# Designing a nanobody against Prostate and testis expressed 4

The target is Prostate and testis expressed 4: IRKMNTLLLVSFSLLYLKEVMGLKCNTCIYTEGWKCMAGRGTCIAKENELCSTTAYFRGDKHMYSTHMCKYKCREEESSKRGLLRVTLCCDRNFCNVF

The starting nanobody, numbered sequentially like the target: QVQLVESGGGLVQAGGSLRLSCAASGFTGGNYHDRWYRQAPGKEREWVAAINNAGGTTYYADSVKGRFTISRDNAKNTVYLQMNSLKPEDTAVYYCNVLSYDERGGMQMYWGQGTQVTVSA

Predicted starting complex, target first:
């Protein structure tokens, strides 16, 4: 007798679809201007992750950014000694562009 | 050229409401993150609220949660900040800010000129 559980089979199918259809994000350890200088790649966002950019500014001048799949991503910012750190979150494939 | 123009500031009594608007023009695609900031006299500029480019998820500073609502009308390319239950501590110049990704020049930050909000006791 086939012991396959319909719920288990549906769960496996959903996990596969989530892997294939999951939110795809850019990764980069260090972006300067529009160019990823190190660690360019992609990731698939896990549950409770979004595509993220953390960008650093002095005044209005962009200094560098980091790009990743980020757990519990929130748009927020902080400033310390004239360096502004801005966290950006988005939910479309590759939306965290360099 | 990108331009951001704020409006809707003014004088209001504590407990009152104001709705700020930020009309944007000159953007040519890409991902936009719309934000509101404020700067009170003698204080550093602080982030207040953000909405992502899809007009979806909103984020708020703890000091304004439950009182302020950010929203966007994509057809008018305008971002709003509804400010309810205003307190004297909310007195500040409010600035509209947009972060936009520009594949030619990377990330760009744009600021409006600011609109004054004054909340009297």
């Amino acid at each position: 007798i086939r012991k396959m559980n319909t719920l288990l089979l549906v769960s496996f199918s959903l996990l596969y679809l989530k892997e294939v259809m999951g939110l795809k994000c850019n990764t980069c350890i260090y972006t300067e201007g529009w160019k990823c200088m190190a660690g360019r790649g992609t990731c698939i966002a896990k549950e409770n992750e979004l595509c993220s950019t953390t960008a650093y500014f002095r005044g209005d001048k962009h200094m560098y950014s980091t790009h990743m799949c980020k757990y519990k991503c929130r748009e927020e910012e902080s400033s310390k000694r004239g360096l502004l750190r801005v966290t950006l979150c988005c939910d479309r494939n590759f939306c965290n562009v360099f | 050229q990108v331009q951001l123009v704020e409006s809707g500031g003014g004088l209001v009594q504590a407990g009152g409401s104001l709705r700020l608007s930020c009309a944007a023009s000159g953007f040519t695609g890409g991902n936009y993150h719309d934000r509101w900031y404020r700067q009170a006299p003698g204080k550093e500029r602080e982030w207040v609220a953000a909405i992502n480019n899809a007009g979806g998820t909103t984020y708020y500073a703890d000091s304004v949660k439950g009182r302020f609502t950010i929203s966007r009308d994509n057809a008018k390319n305008t971002v709003y900040l509804q400010m309810n239950s205003l307190k004297p501590e909310d007195t500040a110049v409010y600035y509209c800010n947009v972060l936009s990704y520009d594949e030619r020049g990377g990330m760009q930050m744009y600021w409006g000129q600011g609109t004054q909000v004054t909340v009297s006791a």

Every structure and outcome here is a computer prediction, not a laboratory measurement.

## CDR3 and CDR2

Round 1. What do Y101N and M107L do in CDR3, where Y101 rests against target V97 and M107 against target A55, F57, H62 and L88?

Result: The design ranks better and becomes the incumbent. L107 keeps most of the methionine's contacts, while N101 adds a hydrogen bond to the target's F98 backbone, a plausible source of the gain.

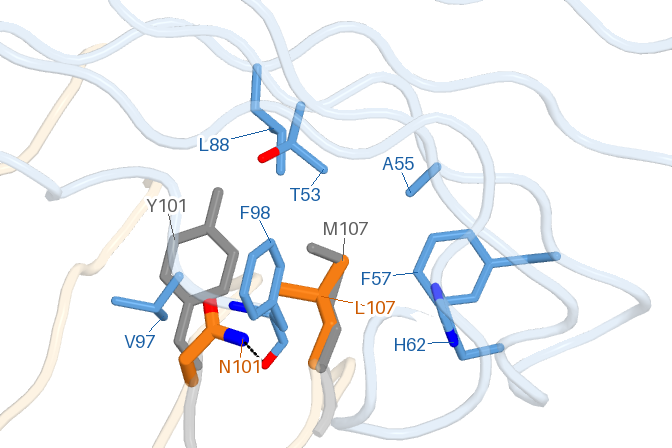
M107L and Y101N near target F57, H62 and F98, with old side chains gray, new ones orange and target residues blue. Each close-up shows one of several predicted models, with close polar atoms joined by dashes; the text goes by what most predictions agree on, which may be fewer bonds.

Round 2. N52 in CDR2 grazes target E75, C89 and C90, and G106 grazes target G33, W34 and F98. How do N52E and G106Y fare?

Result: The pair ranks far worse. No reliable pose emerges to explain why.

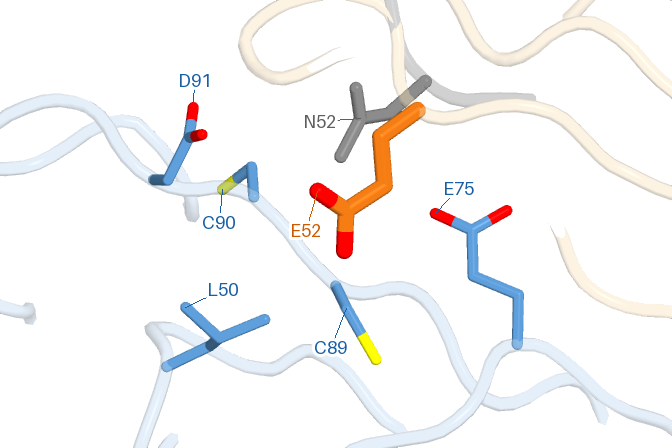
N52E overlaid on the earlier pose, near target E75, C90 and D91.

Round 3. Do G55S and R104S matter, when neither original residue steadily touches the target?

Result: There is a predicted loss. S104 only brushes target W34, and binder N101 loses its hydrogen bond, suggesting an indirect effect on loop shape.

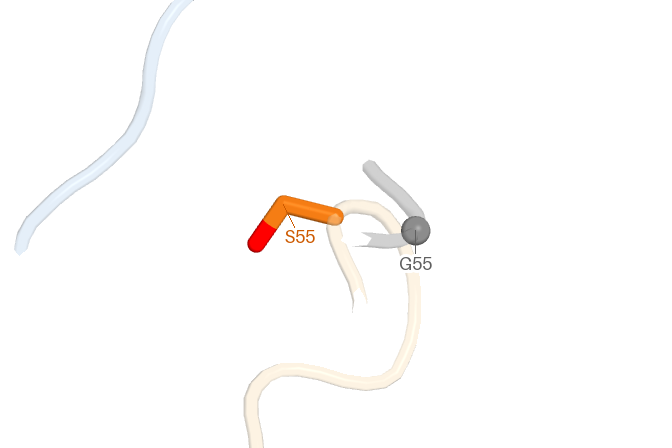
G55S, with no target residue close enough to draw.

Round 4. H33 in CDR1 hydrogen-bonds to target E75 and touches L88; L99 lies against target F57, V86 and L88; N101 bonds to the target's F98 backbone. What follows from H33V, L99V and N101V?

Result: They are predicted to be very damaging, with no dependable pose. Valine's side chain can supply neither hydrogen bond and is shorter than leucine's, so any of the three could contribute.

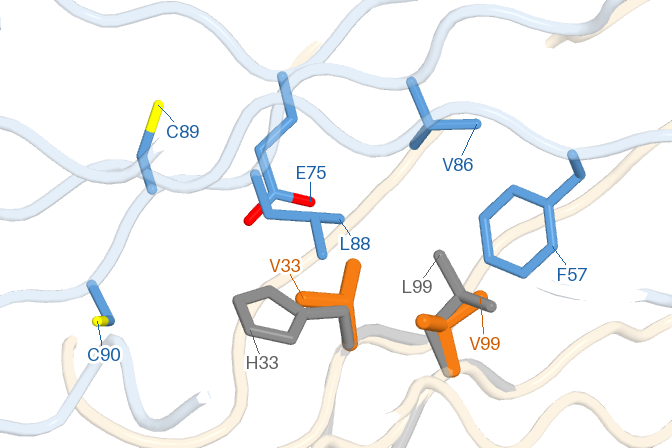
H33V and L99V overlaid on the earlier pose, near target F57, E75 and L88.

Round 5. What happens when N52E, at the lightly touching CDR2 position, is paired with R104S, which has no steady contact to give up?

Result: Predicted affinity decreases. E52 forms a salt bridge with target R92 but also sits near the like-charged D91, which may offset it. R104S, shared with round 3, is another suspect.

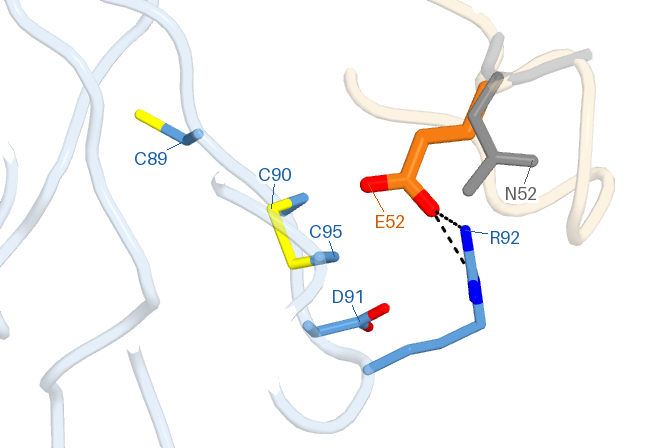
N52E near target D91 and R92, with the old binder overlaid on the new pose.

## CDR1 and the neighboring loops

Round 6. N31 bonds to the target's C95 backbone, H33 bonds to target E75, and G105 skims target W34. What about N31V, H33W and G105L?

Result: The predicted loss is large, and the complex has no trustworthy pose. Lost hydrogen bonds or added bulk may be responsible.

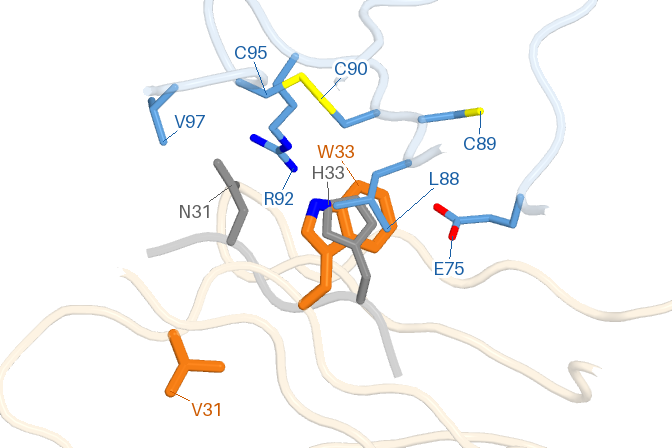
H33W and N31V near target E75, L88 and C95.

Round 7. How do N31W, A50R and Y59I compare, given N31's bond to target C95, A50's faint contact with target E75, and Y59's contacts with target R74 and E75?

Result: The design ranks worse. W31 covers target C90, C95 and V97, and R50 forms a salt bridge with E75. These additions may not repay the lost bond to C95 and contact with R74.

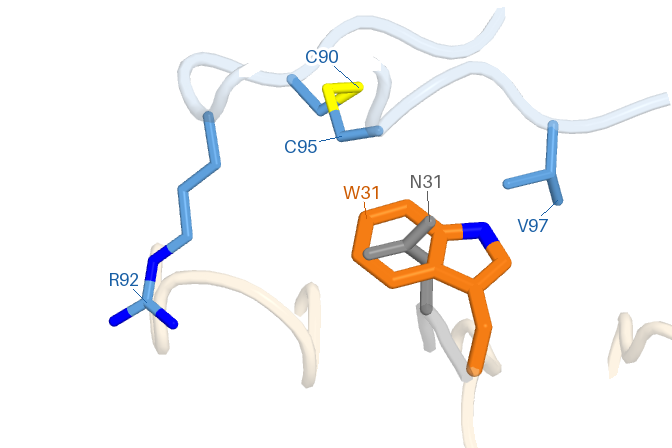
N31W near target C90, C95 and V97.

Round 8. What comes of H33R, replacing the histidine beside target E75 and L88, together with G55S away from the contact surface?

Result: The predicted effect is negative. R33 forms salt bridges with target E75 and E77, but the pose shifts and binder N31 loses its bond. Rearrangement may cost more than the charge pairs supply.

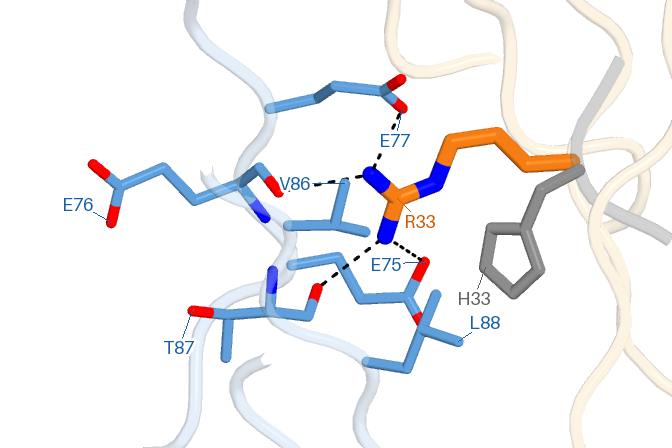
H33R near target E75 and E77, with the old binder overlaid on the new pose.

Round 9. Suppose H33R comes with N101P and G106Y, where N101 holds the target's F98 backbone and G106 lightly meets target G33, W34 and F98. What then?

Result: Predicted affinity increases, and this design is the new incumbent. R33 pairs with target E75, stays against L88 and bonds to the C89 backbone. P101 rests on target W34, Y106 meets target E32, G33 and H62, and the backbones of binder E103 and R104 bond to W34. Proline may brace CDR3 in this shape. Since H33R and G106Y each appeared in a losing design, the combination seems to matter.

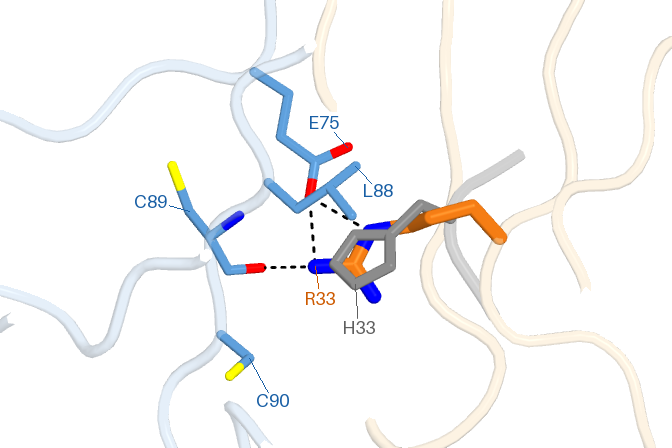
H33R near target E75, L88 and C89.

Round 10. Binder T57 brushes target D91, S100 has no steady partner, and R104 bonds backbone to backbone with target W34. What do T57S, S100T and R104D change?

Result: They are predicted to be tolerated, ranking about level, so the incumbent stays. S57 bonds to target D91. D104 keeps the W34 bond despite its reversed charge, probably because that bond needs no side chain.

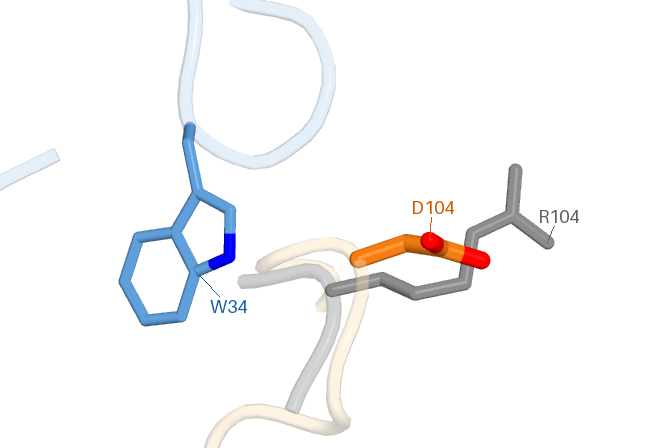
R104D beside target W34.

Round 11. R33 engages target E75, L88 and C89, while G55 grazes target R92. How do R33Y and G55K rank?

Result: Far worse, with no credible pose. Tyrosine cannot keep the salt bridge, and lysine may bring a positive charge too near target R92.

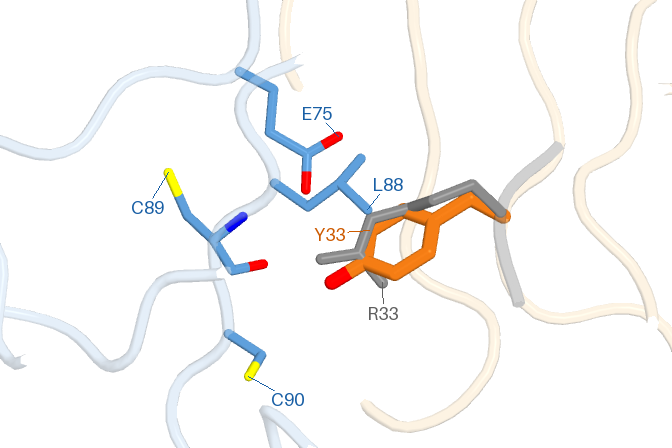
R33Y overlaid on the earlier pose, near target E75, L88 and C89.

## CDR3 at target F57 and H62

Round 12. Y59 touches target E75; L107 sits against target F57 and H62, bonding to H62 through its backbone. What is the effect of Y59L and L107H?

Result: Predicted affinity decreases sharply. The pose shifts, L59 meets target E76 and E77, and H107 moves to target V97 and F98. Contacts with W34 are lost, suggesting that leucine helped hold CDR3 in place.

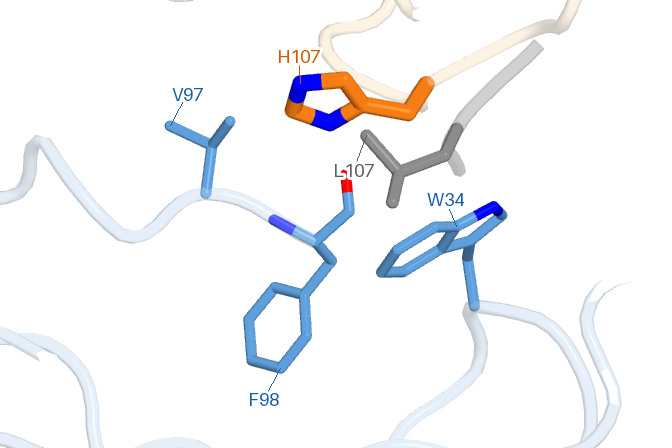
L107H near target V97 and F98, with the old binder overlaid on the new pose.

Round 13. What about Y106H and L107D, which replace neighbors spanning target E32, G33, F57 and H62?

Result: The predicted effect is strongly negative. In a shifted pose, H106 turns to target W34 and F98, and D107 makes only faint contact. A carboxylate is probably ill-suited to lying against F57.

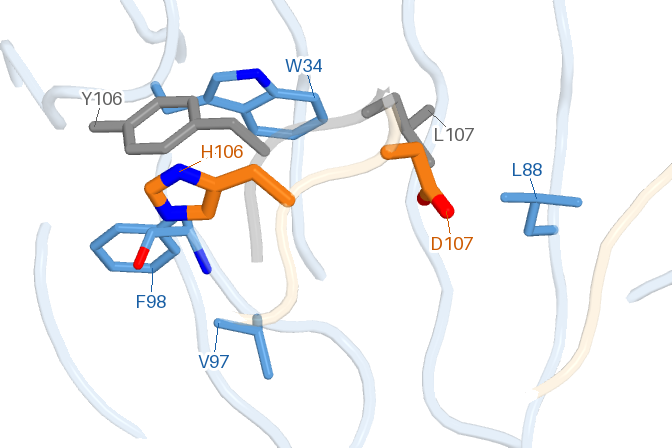
Y106H and L107D near target W34 and F98, with the old binder overlaid on the new pose.

Round 14. G105 skims target G33 and W34, and L107 lies on target F57 and H62. How do G105N and L107N fare?

Result: A large predicted loss follows, without a reliable pose. This fits a nonpolar preference at 107, though losing glycine's flexibility could also matter.

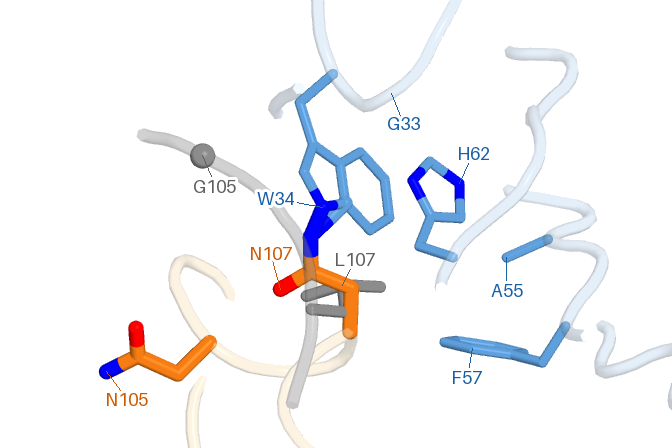
L107N and G105N near target W34, F57 and H62.

Round 15. What do R33F and L107Y do, putting rings in place of the arginine at target E75 and the leucine at target F57?

Result: The design ranks worse. Y107 preserves leucine's contacts, whereas F33 keeps only target L88, so the lost salt bridge and hydrogen bond are the likelier cause.

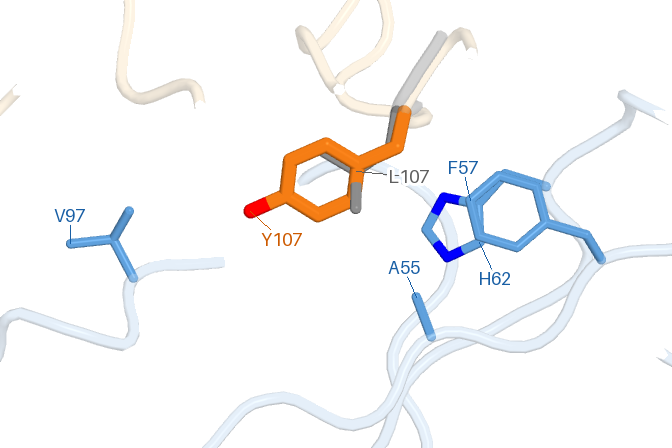
L107Y near target F57 and H62.

## The loops around target L88 and R92

Round 16. Y32 rests on target L88, and N52 brushes target C89 and C90. What follows from Y32P and N52E?

Result: The pair is predicted to be advantageous and is carried forward. P32 makes no steady contact, but E52 forms a salt bridge with target R92, and binder Y59 bonds to the target's D91 backbone. Unlike round 5, E52 shows no close approach to D91's charge, so its value may depend on the surrounding loops.

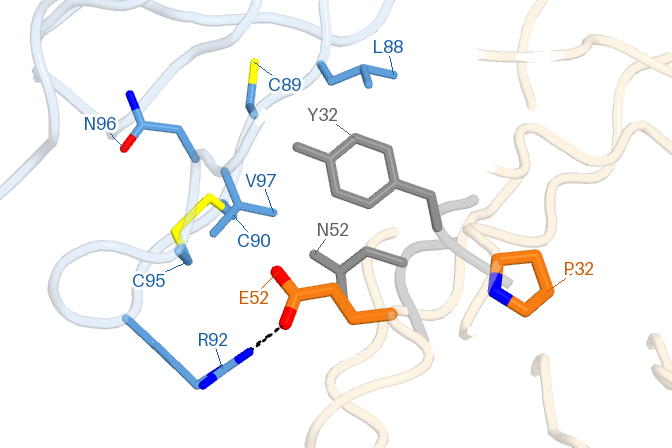
N52E and Y32P near target L88, C90 and R92.

Round 17. Binder T57 grazes target D91 and R92, L99 touches target L88, and M109 touches target F57 and L84. How do T57I, L99S and M109R compare?

Result: Predicted affinity decreases. R109 gains a salt bridge with target E77 but leaves L84, S99 loses L88, and I57 remains peripheral. Reduced hydrophobic contact is a likely cost.

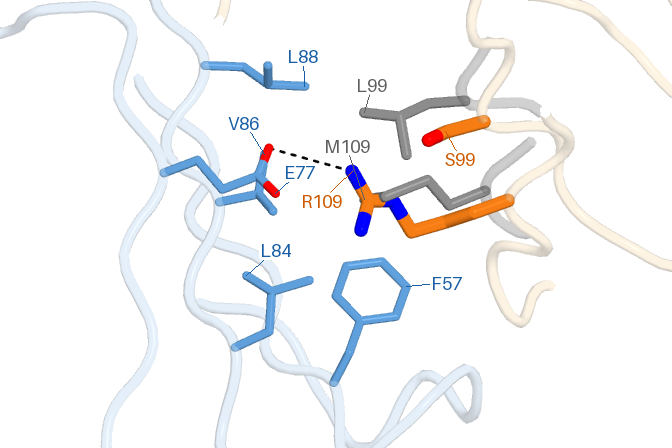
M109R and L99S near target F57, E77 and L88.

## What the target asks of a binder

The best design comes from round 16 and carries Y32P, H33R, N52E, Y101P, G106Y and M107L. It ranks far better than the start, with moderate confidence in its predicted interface.

Its sequence is: QVQLVESGGGLVQAGGSLRLSCAASGFTGGNPRDRWYRQAPGKEREWVAAIENAGGTTYYADSVKGRFTISRDNAKNTVYLQMNSLKPEDTAVYYCNVLSPDERGYLQMYWGQGTQVTVSA

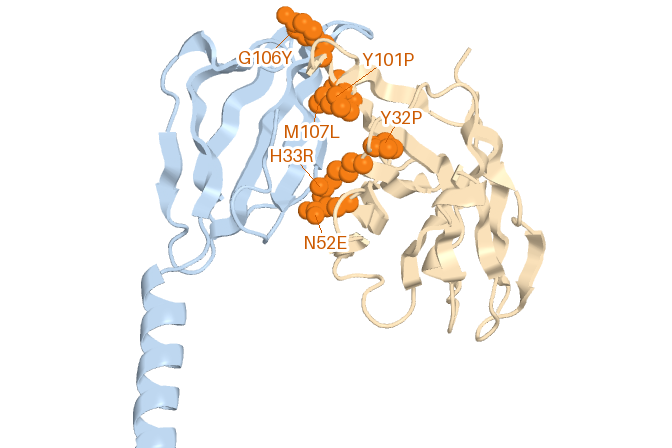
The final complex, with the target pale blue, the binder pale orange and the changed side chains as orange spheres.

The predictions favor complementary charges: binder R33 and R35 against target E75, framework R45 against target E77, and, in this setting, binder E52 against target R92. They also favor nonpolar side chains at binder 99, 107 and 109, covering target F57, L84 and L88. In CDR3, P101 and Y106 accompany a shape that lets the backbone at 103 and 104 bond to target W34.

They disfavor designs with valine or large aromatic rings at binder 33, or with histidine, aspartate or asparagine at 107. An extra salt bridge does not guarantee a predicted gain when other contacts are lost. Because every round combines edits, these preferences are inferences, best applied to the loops together.